# Side-chain replacements in a minibinder against a TusA family sulfurtransferase

The target was a sulfurtransferase TusA family protein from an Armatimonadota bacterium.

Target sequence (possibly one domain of the protein): MTEIKADASLDCKGLLCPKPMVEMFKKMRGLIPGQILEVLSDDELAKKNIPDWCTKTGNEYLGFTEENKLLRFFVKKRA

Starting minibinder: SLSEREIRRRIREYERLMREIRAYAKFDPEFVRIAKWVWRRHFEEARRRGLPREIRNAIETAIDALDDLEREAEAAAAAAGGGSGSQ

Backbone model:
């Protein structure tokens, strides 16, 4: 099994839209290009919202894992 | 179906988030543009899910505020950077 190592983590469990994507933008401001942010979520809408956010902001979407209703998304800071 | 208490709680969270966004707007015009995109997306999701009218109205109020904030941020950026390219 291959695991992506994240440089930072943002816990969005229990947060209501639209707060997670606003927090993602704020968190990414503290990263340098190439660093990876892990986003934790319990919201199925994140499966669509986070990839679309990456497209909108120019950051690289690396995928997600799901275990027991916990979603872990990985996003790479653009160059 | 959301209770009135849950509706009021969500509206208060929106108001709190909008205060945070306003604080960031002075430092990052792109942040305002992204925030507006995020809120518009949230409105469409709220519509599809049939969320209460009070929630949808609060989201529209936030979007209207972001429209104003974006115009303010763009005007400030233009004033600060209007002396481009002289050579």
């Amino acid at each position: 099994m291959t695991e992506i190592k994240a440089d930072a983590s943002l816990d969005c469990k229990g947060l209501l839209c639209p707060k997670p994507m606003v927090e993602m933008f704020k968190k990414m401001r503290g990263l340098i290009p190439g660093q990876i942010l892990e986003v934790l979520s319990d919201d199925e809408l994140a499966k669509k919202n986070i990839p679309d956010w990456c497209t909108k902001t120019g950051n690289e979407y690396l995928g997600f894992t799901e275990e027991n209703k916990l979603l872990r998304f990985f996003v790479k800071k653009r160059a | 179906s959301l209770s009135e208490r849950e509706i009021r709680r969500r509206i208060r969270e929106y108001e709190r988030l909008m205060r945070e966004i306003r604080a960031y707007a002075k430092f990052d015009p792109e942040f305002v543009r992204i925030a507006k995109w995020v809120w518009r997306r949230h409105f469409e999701e709220a519509r599809r899910r049939g969320l209460p009218r009070e929630i949808r109205n609060a989201i529209e109020t936030a979007i209207d505020a972001l429209d104003d904030l974006e115009r303010e941020a763009e005007a400030a950026a233009a004033a600060a950077g209007g002396g481009s390219g002289s050579q």

All structures and binding effects were predicted by computation rather than measured.

## Step 1. Binder position 37

With arginine in place of Trp37, the binder's predicted hold on the target loosened sharply. In helix 2, the tryptophan had rested against target Asp52, Trp53 and Lys56. Arginine gave up that packing and brought a positive charge near Lys56, and both changes probably contributed. The starting design remained the reference, meaning the best design so far.

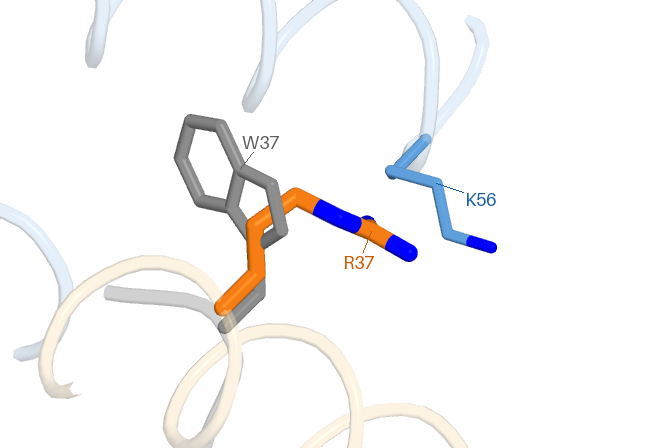
Arginine in place of Trp37 near target Lys56, with the old binder laid onto the new pose, the old side chain gray, the new one orange and target residues blue. Here and below, any dashes link polar atoms that lie close in one sampled model; only those that persist from model to model count as bonds in the text.

## Step 2. Binder positions 37 and 42

A variant with arginine in place of Trp37 and glutamate in place of His42 showed a large loss in predicted affinity and was discarded. In helix 2, His42 had touched target Cys17 and Pro18 and hydrogen-bonded to the Cys17 backbone. The variant could not be placed reliably on the target, so its contacts and the glutamate's share of the loss were unknown.

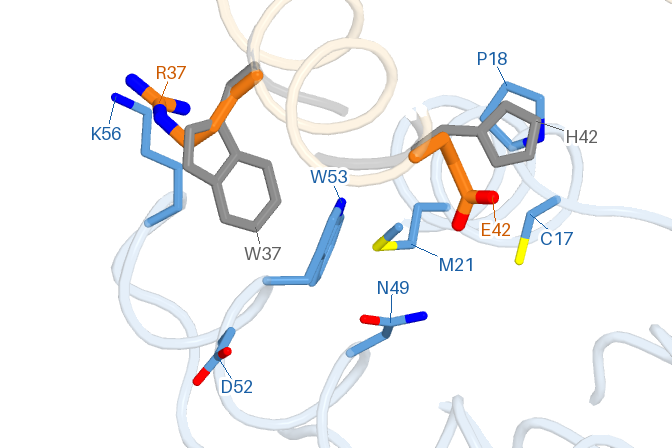
Arginine and glutamate in place of Trp37 and His42, laid onto the earlier pose near target Cys17, Pro18, Trp53 and Lys56.

## Step 3. Binder positions 14, 17, 31 and 49

As a result of arginine in place of Tyr14, isoleucine in place of both Leu17 and Phe31, and tyrosine in place of Arg49, predicted affinity decreased. In helix 1, position 14 lost target Pro18 and position 17 lost target Val22. In helix 2, Ile31 kept target Phe25 but not Val22 or Lys26, and Tyr49 only grazed target Leu45. Thinner nonpolar coverage was a plausible cause, and the set was dropped.

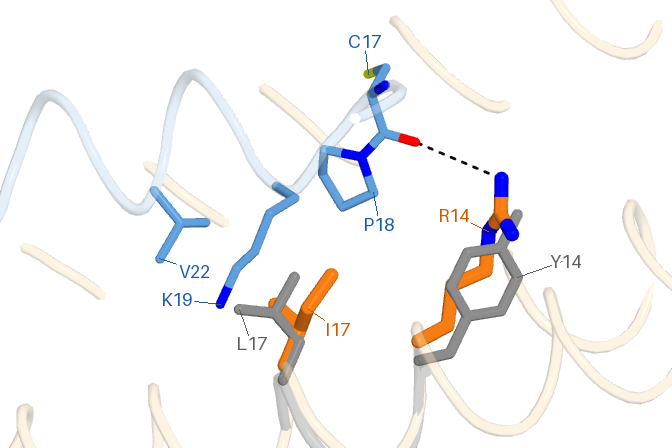
Isoleucine in place of Leu17 and arginine in place of Tyr14, with target Cys17, Pro18, Lys19 and Val22.

## Step 4. Binder positions 35 and 38

With serine in place of Ala35 and alanine in place of Val38, the modeled interface was likely better than that of the reference. Both lay in helix 2. Ser35 brushed target Val22, while Ala38 kept target Met21 and released Pro18. Binder Trp37 and Arg41 now also reached Met21, suggesting that a smaller residue at 38 let the helix settle closer, although neither replacement was tested alone. This variant became the reference.

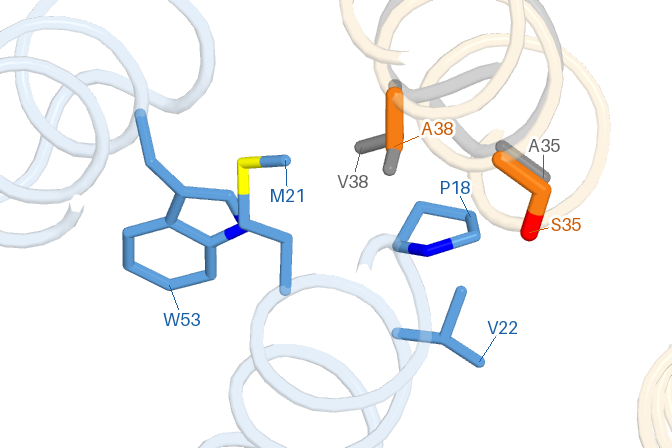
Alanine in place of Val38 and serine in place of Ala35, with target Pro18, Met21, Val22 and Trp53.

## Step 5. Binder position 34

With phenylalanine in place of Ile34, the predicted hold on the target tightened. This helix 2 position already met target Phe25, Lys56 and Thr57, and the ring added Met21 and Trp53. A longer nonpolar side chain, without isoleucine's branch next to the backbone, probably suited this largely hydrophobic patch better. Phe34 was carried into the new reference.

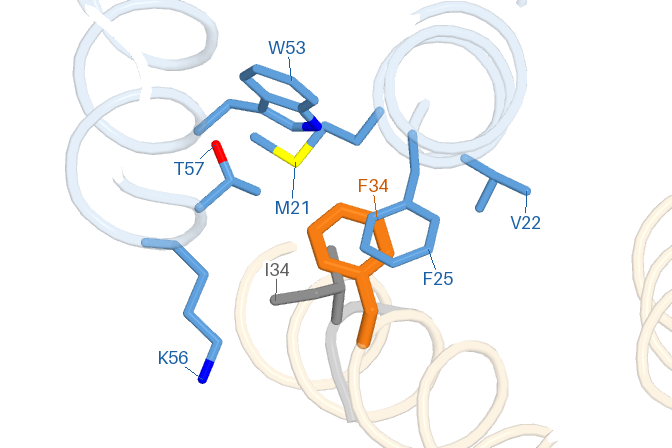
Phenylalanine in place of Ile34, with target Met21, Phe25, Trp53, Lys56 and Thr57.

## Step 6. Binder position 17

The variant with tyrosine in place of Leu17 showed essentially no change in predicted affinity. From helix 1, tyrosine let go of target Pro18, kept Lys19, and reached Val22 and Glu23, hydrogen-bonding to the latter. Lost packing elsewhere, including binder Phe34 against target Met21, may have offset the new bond. The reference kept leucine.

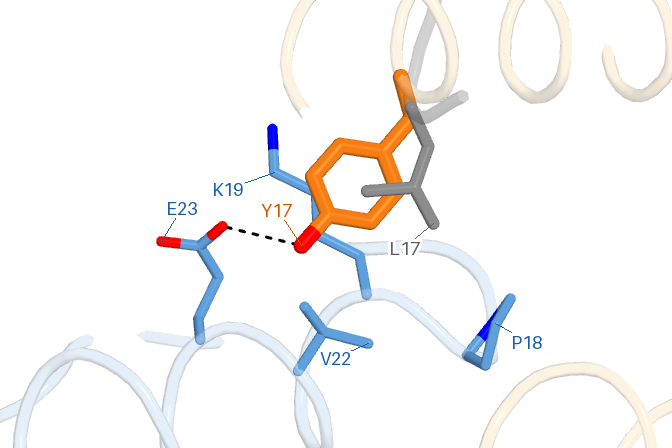
Tyrosine in place of Leu17, with target Pro18, Lys19, Val22 and Glu23.

## Step 7. Binder position 10

With histidine in place of Arg10, predicted affinity held about level. Both residues lay against target Leu16 from helix 1, so this loop contact apparently did not depend on arginine's length or charge. The replacement was not retained.

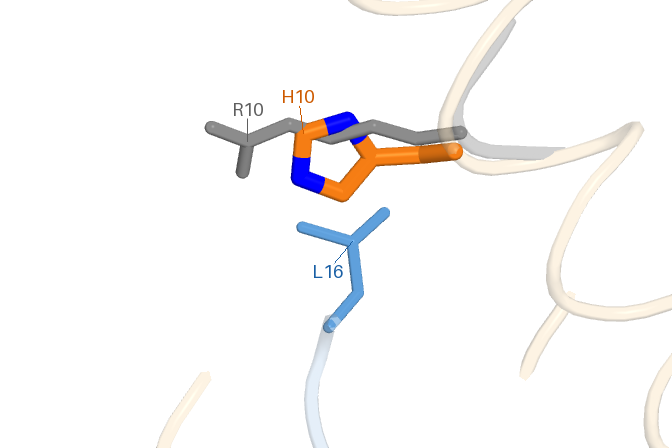
Histidine in place of Arg10, with target Leu16.

## Step 8. Binder positions 13, 20, 45 and 49

With serine in place of Glu13, tryptophan in place of Glu20, isoleucine in place of Glu45 and methionine in place of Arg49, the modeled interface was likely worse than that of the reference. In helix 1, Ser13 lost a faint contact with target Leu16, and Trp20 traded a salt bridge to target Lys19 for packing against Val22 and Lys26. In helix 2, Met49 preserved contact with target Leu45, but Ile45 only skimmed it. No single cause could be assigned, and all four were discarded.

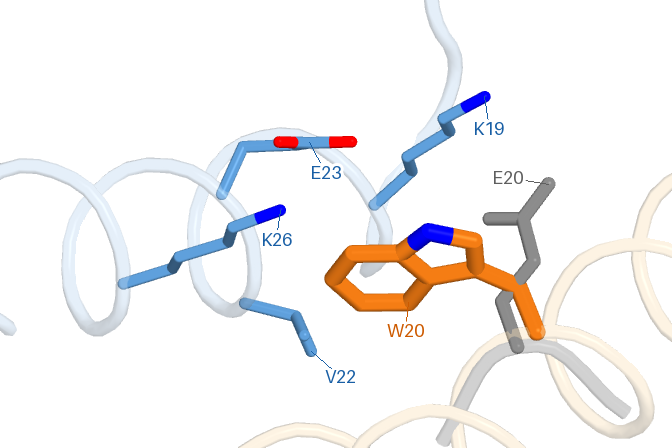
Tryptophan in place of Glu20, with target Lys19, Val22, Glu23 and Lys26.

## Step 9. Binder positions 39, 41, 45 and 59

With phenylalanine in place of Trp39, tyrosine in place of both Arg41 and Glu45, and leucine in place of Ile59, the predicted hold tightened. In helix 2, Tyr41 gave up arginine's salt bridge to target Asp52 but hydrogen-bonded to both Asn49 and Asp52, kept Met21 and added Cys17. It also removed a positive charge near target Lys48.

Phe39 and Tyr45 maintained contact with target Pro18 and Leu45, respectively, while helix 3 position 59 stayed off the interface. A ring bearing a hydroxyl seemed well matched to the mixed surface facing position 41, but its contribution was not isolated. All four entered the reference.

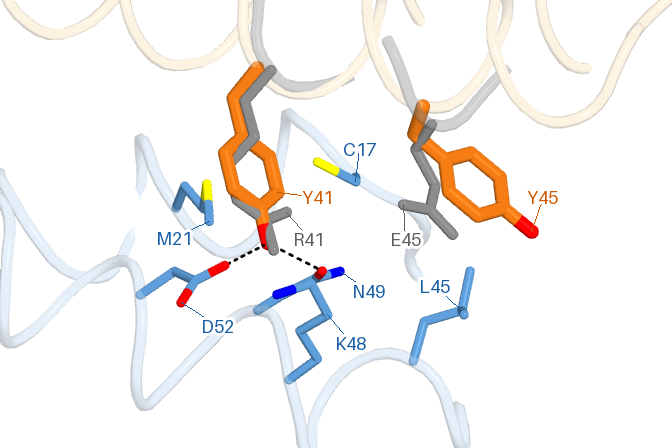
Tyrosine in place of both Arg41 and Glu45, with target Cys17, Met21, Leu45, Lys48, Asn49 and Asp52.

## Step 10. Binder positions 34 and 45

The variant with isoleucine in place of Phe34 and alanine in place of Tyr45 showed a loss in predicted affinity and was set aside. Ile34 no longer reached target Met21 or Trp53, and Ala45 fell short of target Leu45. The result agreed with step 5, but left the separate value of Tyr45 uncertain.

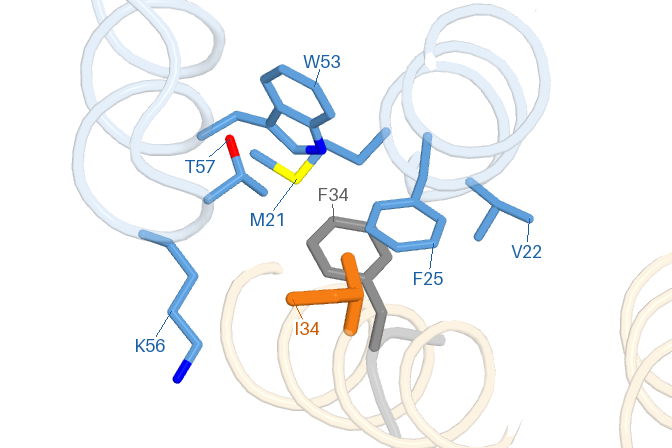
Isoleucine in place of Phe34, with target Met21, Phe25, Trp53, Lys56 and Thr57.

## Step 11. Binder position 37

As a result of valine in place of Trp37, predicted affinity decreased steeply. Valine kept target Lys56 but lost Met21, as did binder Phe34 nearby. Since valine is uncharged, repulsion could not explain this loss; together with step 1, it suggested a need for the broad indole ring itself. Trp37 stayed in the reference.

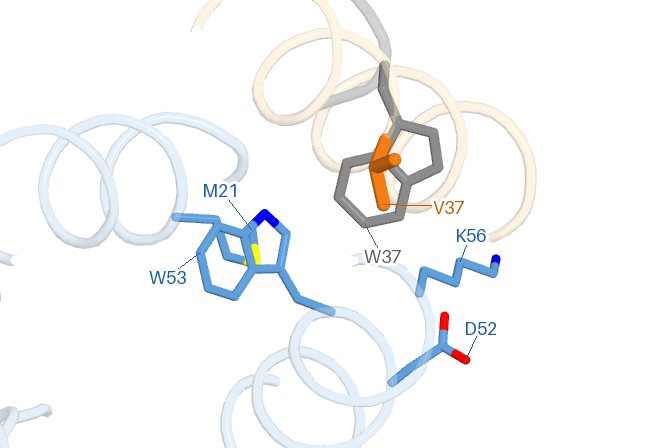
Valine in place of Trp37, with target Met21, Asp52, Trp53 and Lys56.

## Step 12. Binder position 34

With methionine in place of Phe34, the modeled interface was likely on a par with that of the reference. Methionine retained only target Phe25 and Lys56, while binder Trp37 picked up target Trp53. The contacts did not explain this tolerance, though methionine is likewise long and nonpolar. Phe34 was kept.

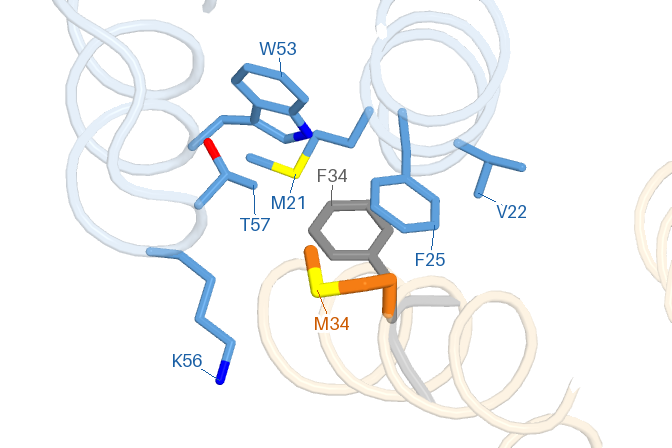
Methionine in place of Phe34, with target Met21, Phe25, Trp53, Lys56 and Thr57.

## Step 13. Binder positions 24 and 42

With tryptophan in place of Tyr24 and phenylalanine in place of His42, the predicted hold loosened. Trp24, in helix 1, lost contact with target Lys26. Phe42 still covered target Cys17 and Pro18, but its ring could not hydrogen-bond to the Cys17 backbone. That missing bond was a plausible, unconfirmed cause, and neither replacement was kept.

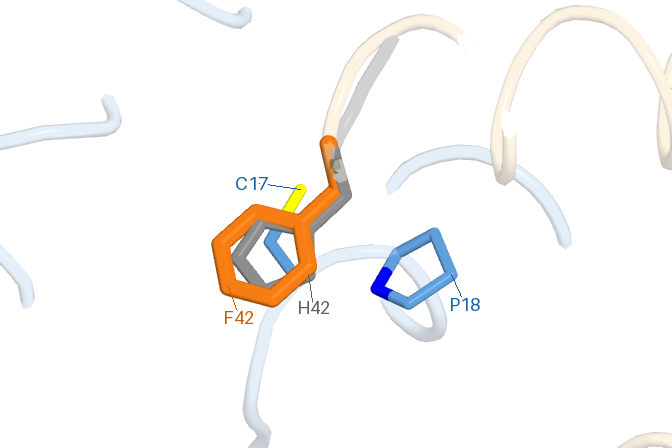
Phenylalanine in place of His42, with target Cys17 and Pro18.

## Step 14. Binder positions 21 and 34

The variant with valine in place of Ile21 and tyrosine in place of Phe34 showed a loss in predicted affinity and was not pursued. The shorter Val21, in helix 1, scarcely reached target Val22, and Tyr34 lost target Met21 and Trp53. A hydroxyl may have been unwelcome in that hydrophobic patch, but either replacement could have been responsible.

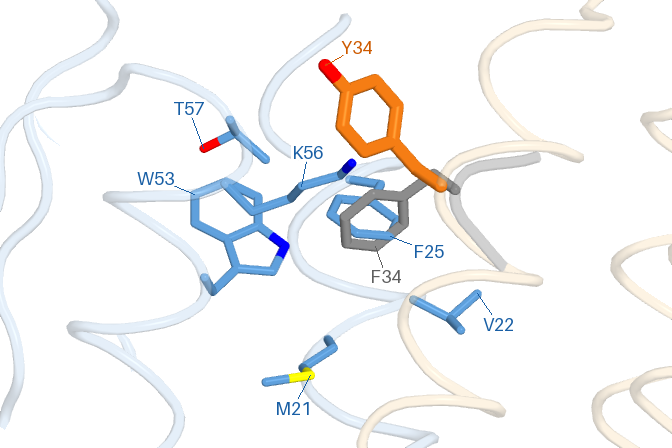
Tyrosine in place of Phe34, with target Met21, Phe25, Trp53, Lys56 and Thr57.

## Step 15. Binder position 24

With alanine in place of Tyr24, predicted affinity held roughly steady. Contact with target Lys26 disappeared, as did that between binder Phe31 and target Arg29. Both therefore appeared dispensable, which pointed toward position 42 as the source of the loss in step 13. The reference was unchanged.

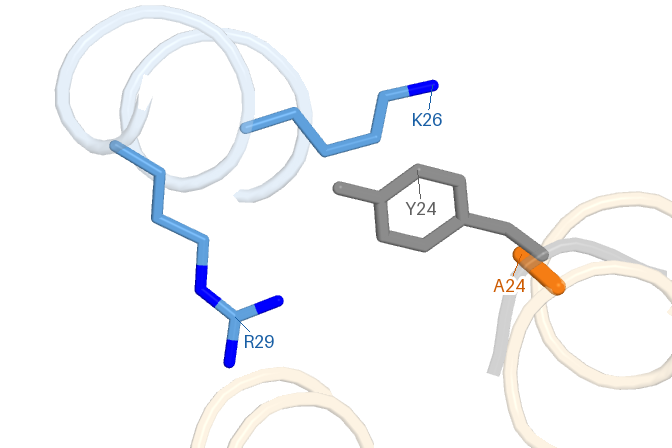
Alanine in place of Tyr24, with target Lys26 and Arg29.

## Step 16. Binder positions 24, 34, 37 and 38

With tryptophan in place of Tyr24, threonine in place of Phe34, aspartate in place of Trp37 and leucine in place of Ala38, the modeled interface was likely far worse than that of the reference. No dependable binding arrangement emerged, so new contacts could not be read. Previously, binder positions 34, 37 and 38 had all met target Met21. Making two of them smaller and polar while enlarging the third presumably disrupted that fit. The variant was discarded.

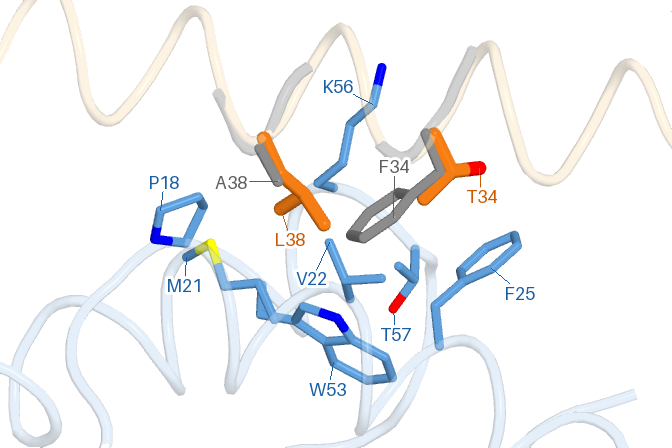
Threonine and leucine in place of Phe34 and Ala38, laid onto the earlier pose near target Pro18, Met21, Phe25 and Trp53.

## Step 17. Binder positions 28 and 39

With tyrosine in place of Asp28 and isoleucine in place of Phe39, the predicted hold loosened. In the loop between helices 1 and 2, Tyr28 exchanged a salt bridge to target Arg29 for packing against Phe25 and Arg29. Ile39 still touched target Pro18. Losing either the charge pair or the ring over proline could have mattered, and both replacements were dropped.

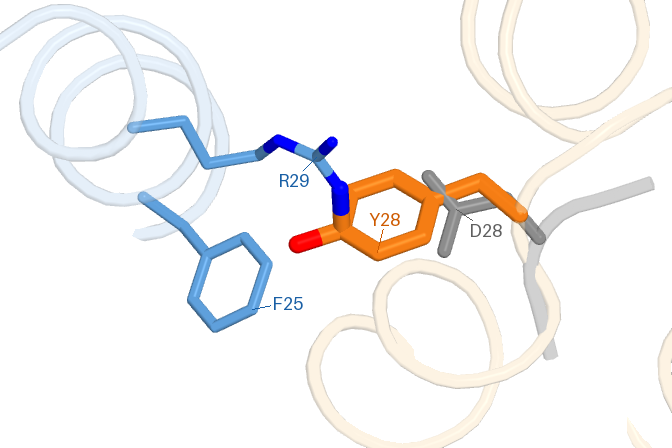
Tyrosine in place of Asp28, with target Phe25 and Arg29.

## Step 18. Binder position 17

The variant with phenylalanine in place of Leu17 showed no appreciable change in predicted affinity. The ring kept target Lys19 and Val22 but left Pro18. As in step 6, this position apparently accepted an aromatic side chain without benefiting from it, and leucine remained.

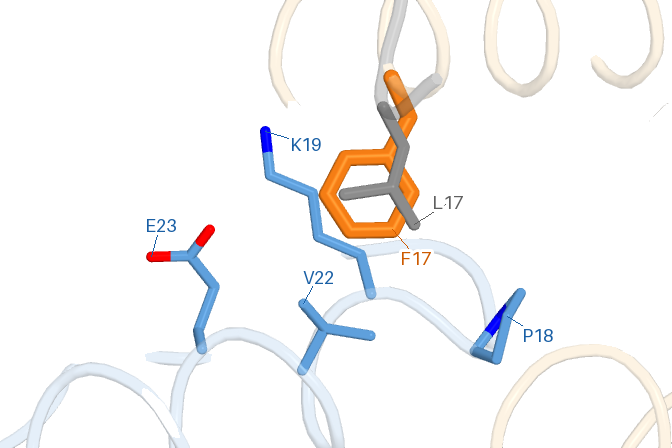
Phenylalanine in place of Leu17, with target Pro18, Lys19, Val22 and Glu23.

## Step 19. Binder positions 20 and 24

With arginine in place of Glu20 and aspartate in place of Tyr24, predicted affinity held about level. Position 20 lost its salt bridge to target Lys19, but also its like-charge proximity to Glu23, and Asp24 formed a salt bridge with target Lys26. These changes along helix 1 may have balanced, or each may have mattered little. The reference stood.

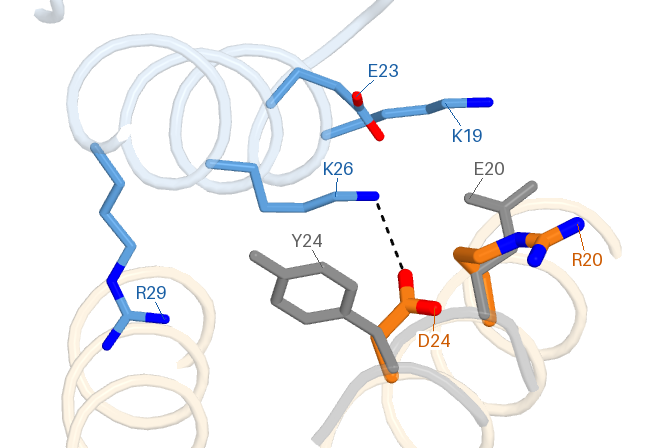
Arginine in place of Glu20 and aspartate in place of Tyr24, with target Lys19, Glu23, Lys26 and Arg29.

## Final design and the target's preferences

The best design was that of step 9, carrying Phe34, Ser35, Ala38, Phe39, Tyr41, Tyr45 and Leu59. It was predicted to bind far better than the starting design, with a confidently modeled interface.

Final sequence: SLSEREIRRRIREYERLMREIRAYAKFDPEFVRFSKWAFRYHFEYARRRGLPREIRNALETAIDALDDLEREAEAAAAAAGGGSGSQ

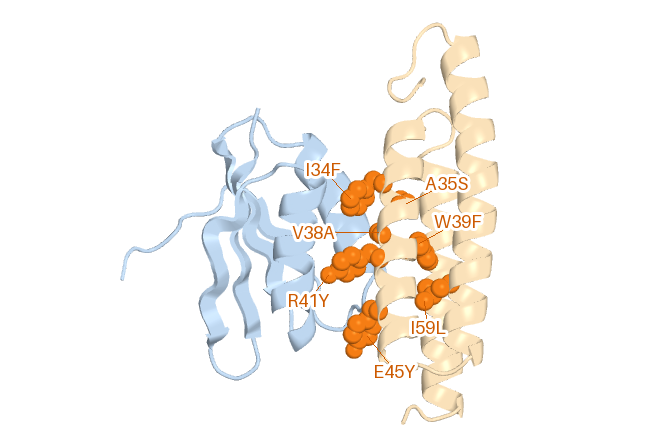
The final complex, with the target pale blue, the binder pale orange and side chains differing from the start as orange spheres.

The predictions favored an interface carried by binder helix 2 over target Met21, Phe25, Trp53 and Lys56. The clearest preferences in the binder were tryptophan at 37 and a long nonpolar residue at 34, either phenylalanine or methionine. Combined replacements gave less direct support for a small residue at 38, tyrosine at 41 toward target Asn49 and Asp52, histidine at 42 for the target Cys17 backbone, and aspartate at 28 opposite target Arg29. Binder positions 10, 17 and 24 tolerated the single replacements tried.

The predictions argued most strongly against a small or charged residue at binder position 37, and also against isoleucine at 34. More tentatively, they disfavored polar groups at 34, loss of the hydrogen bond at 42, and thinner nonpolar coverage of target Pro18 and Val22.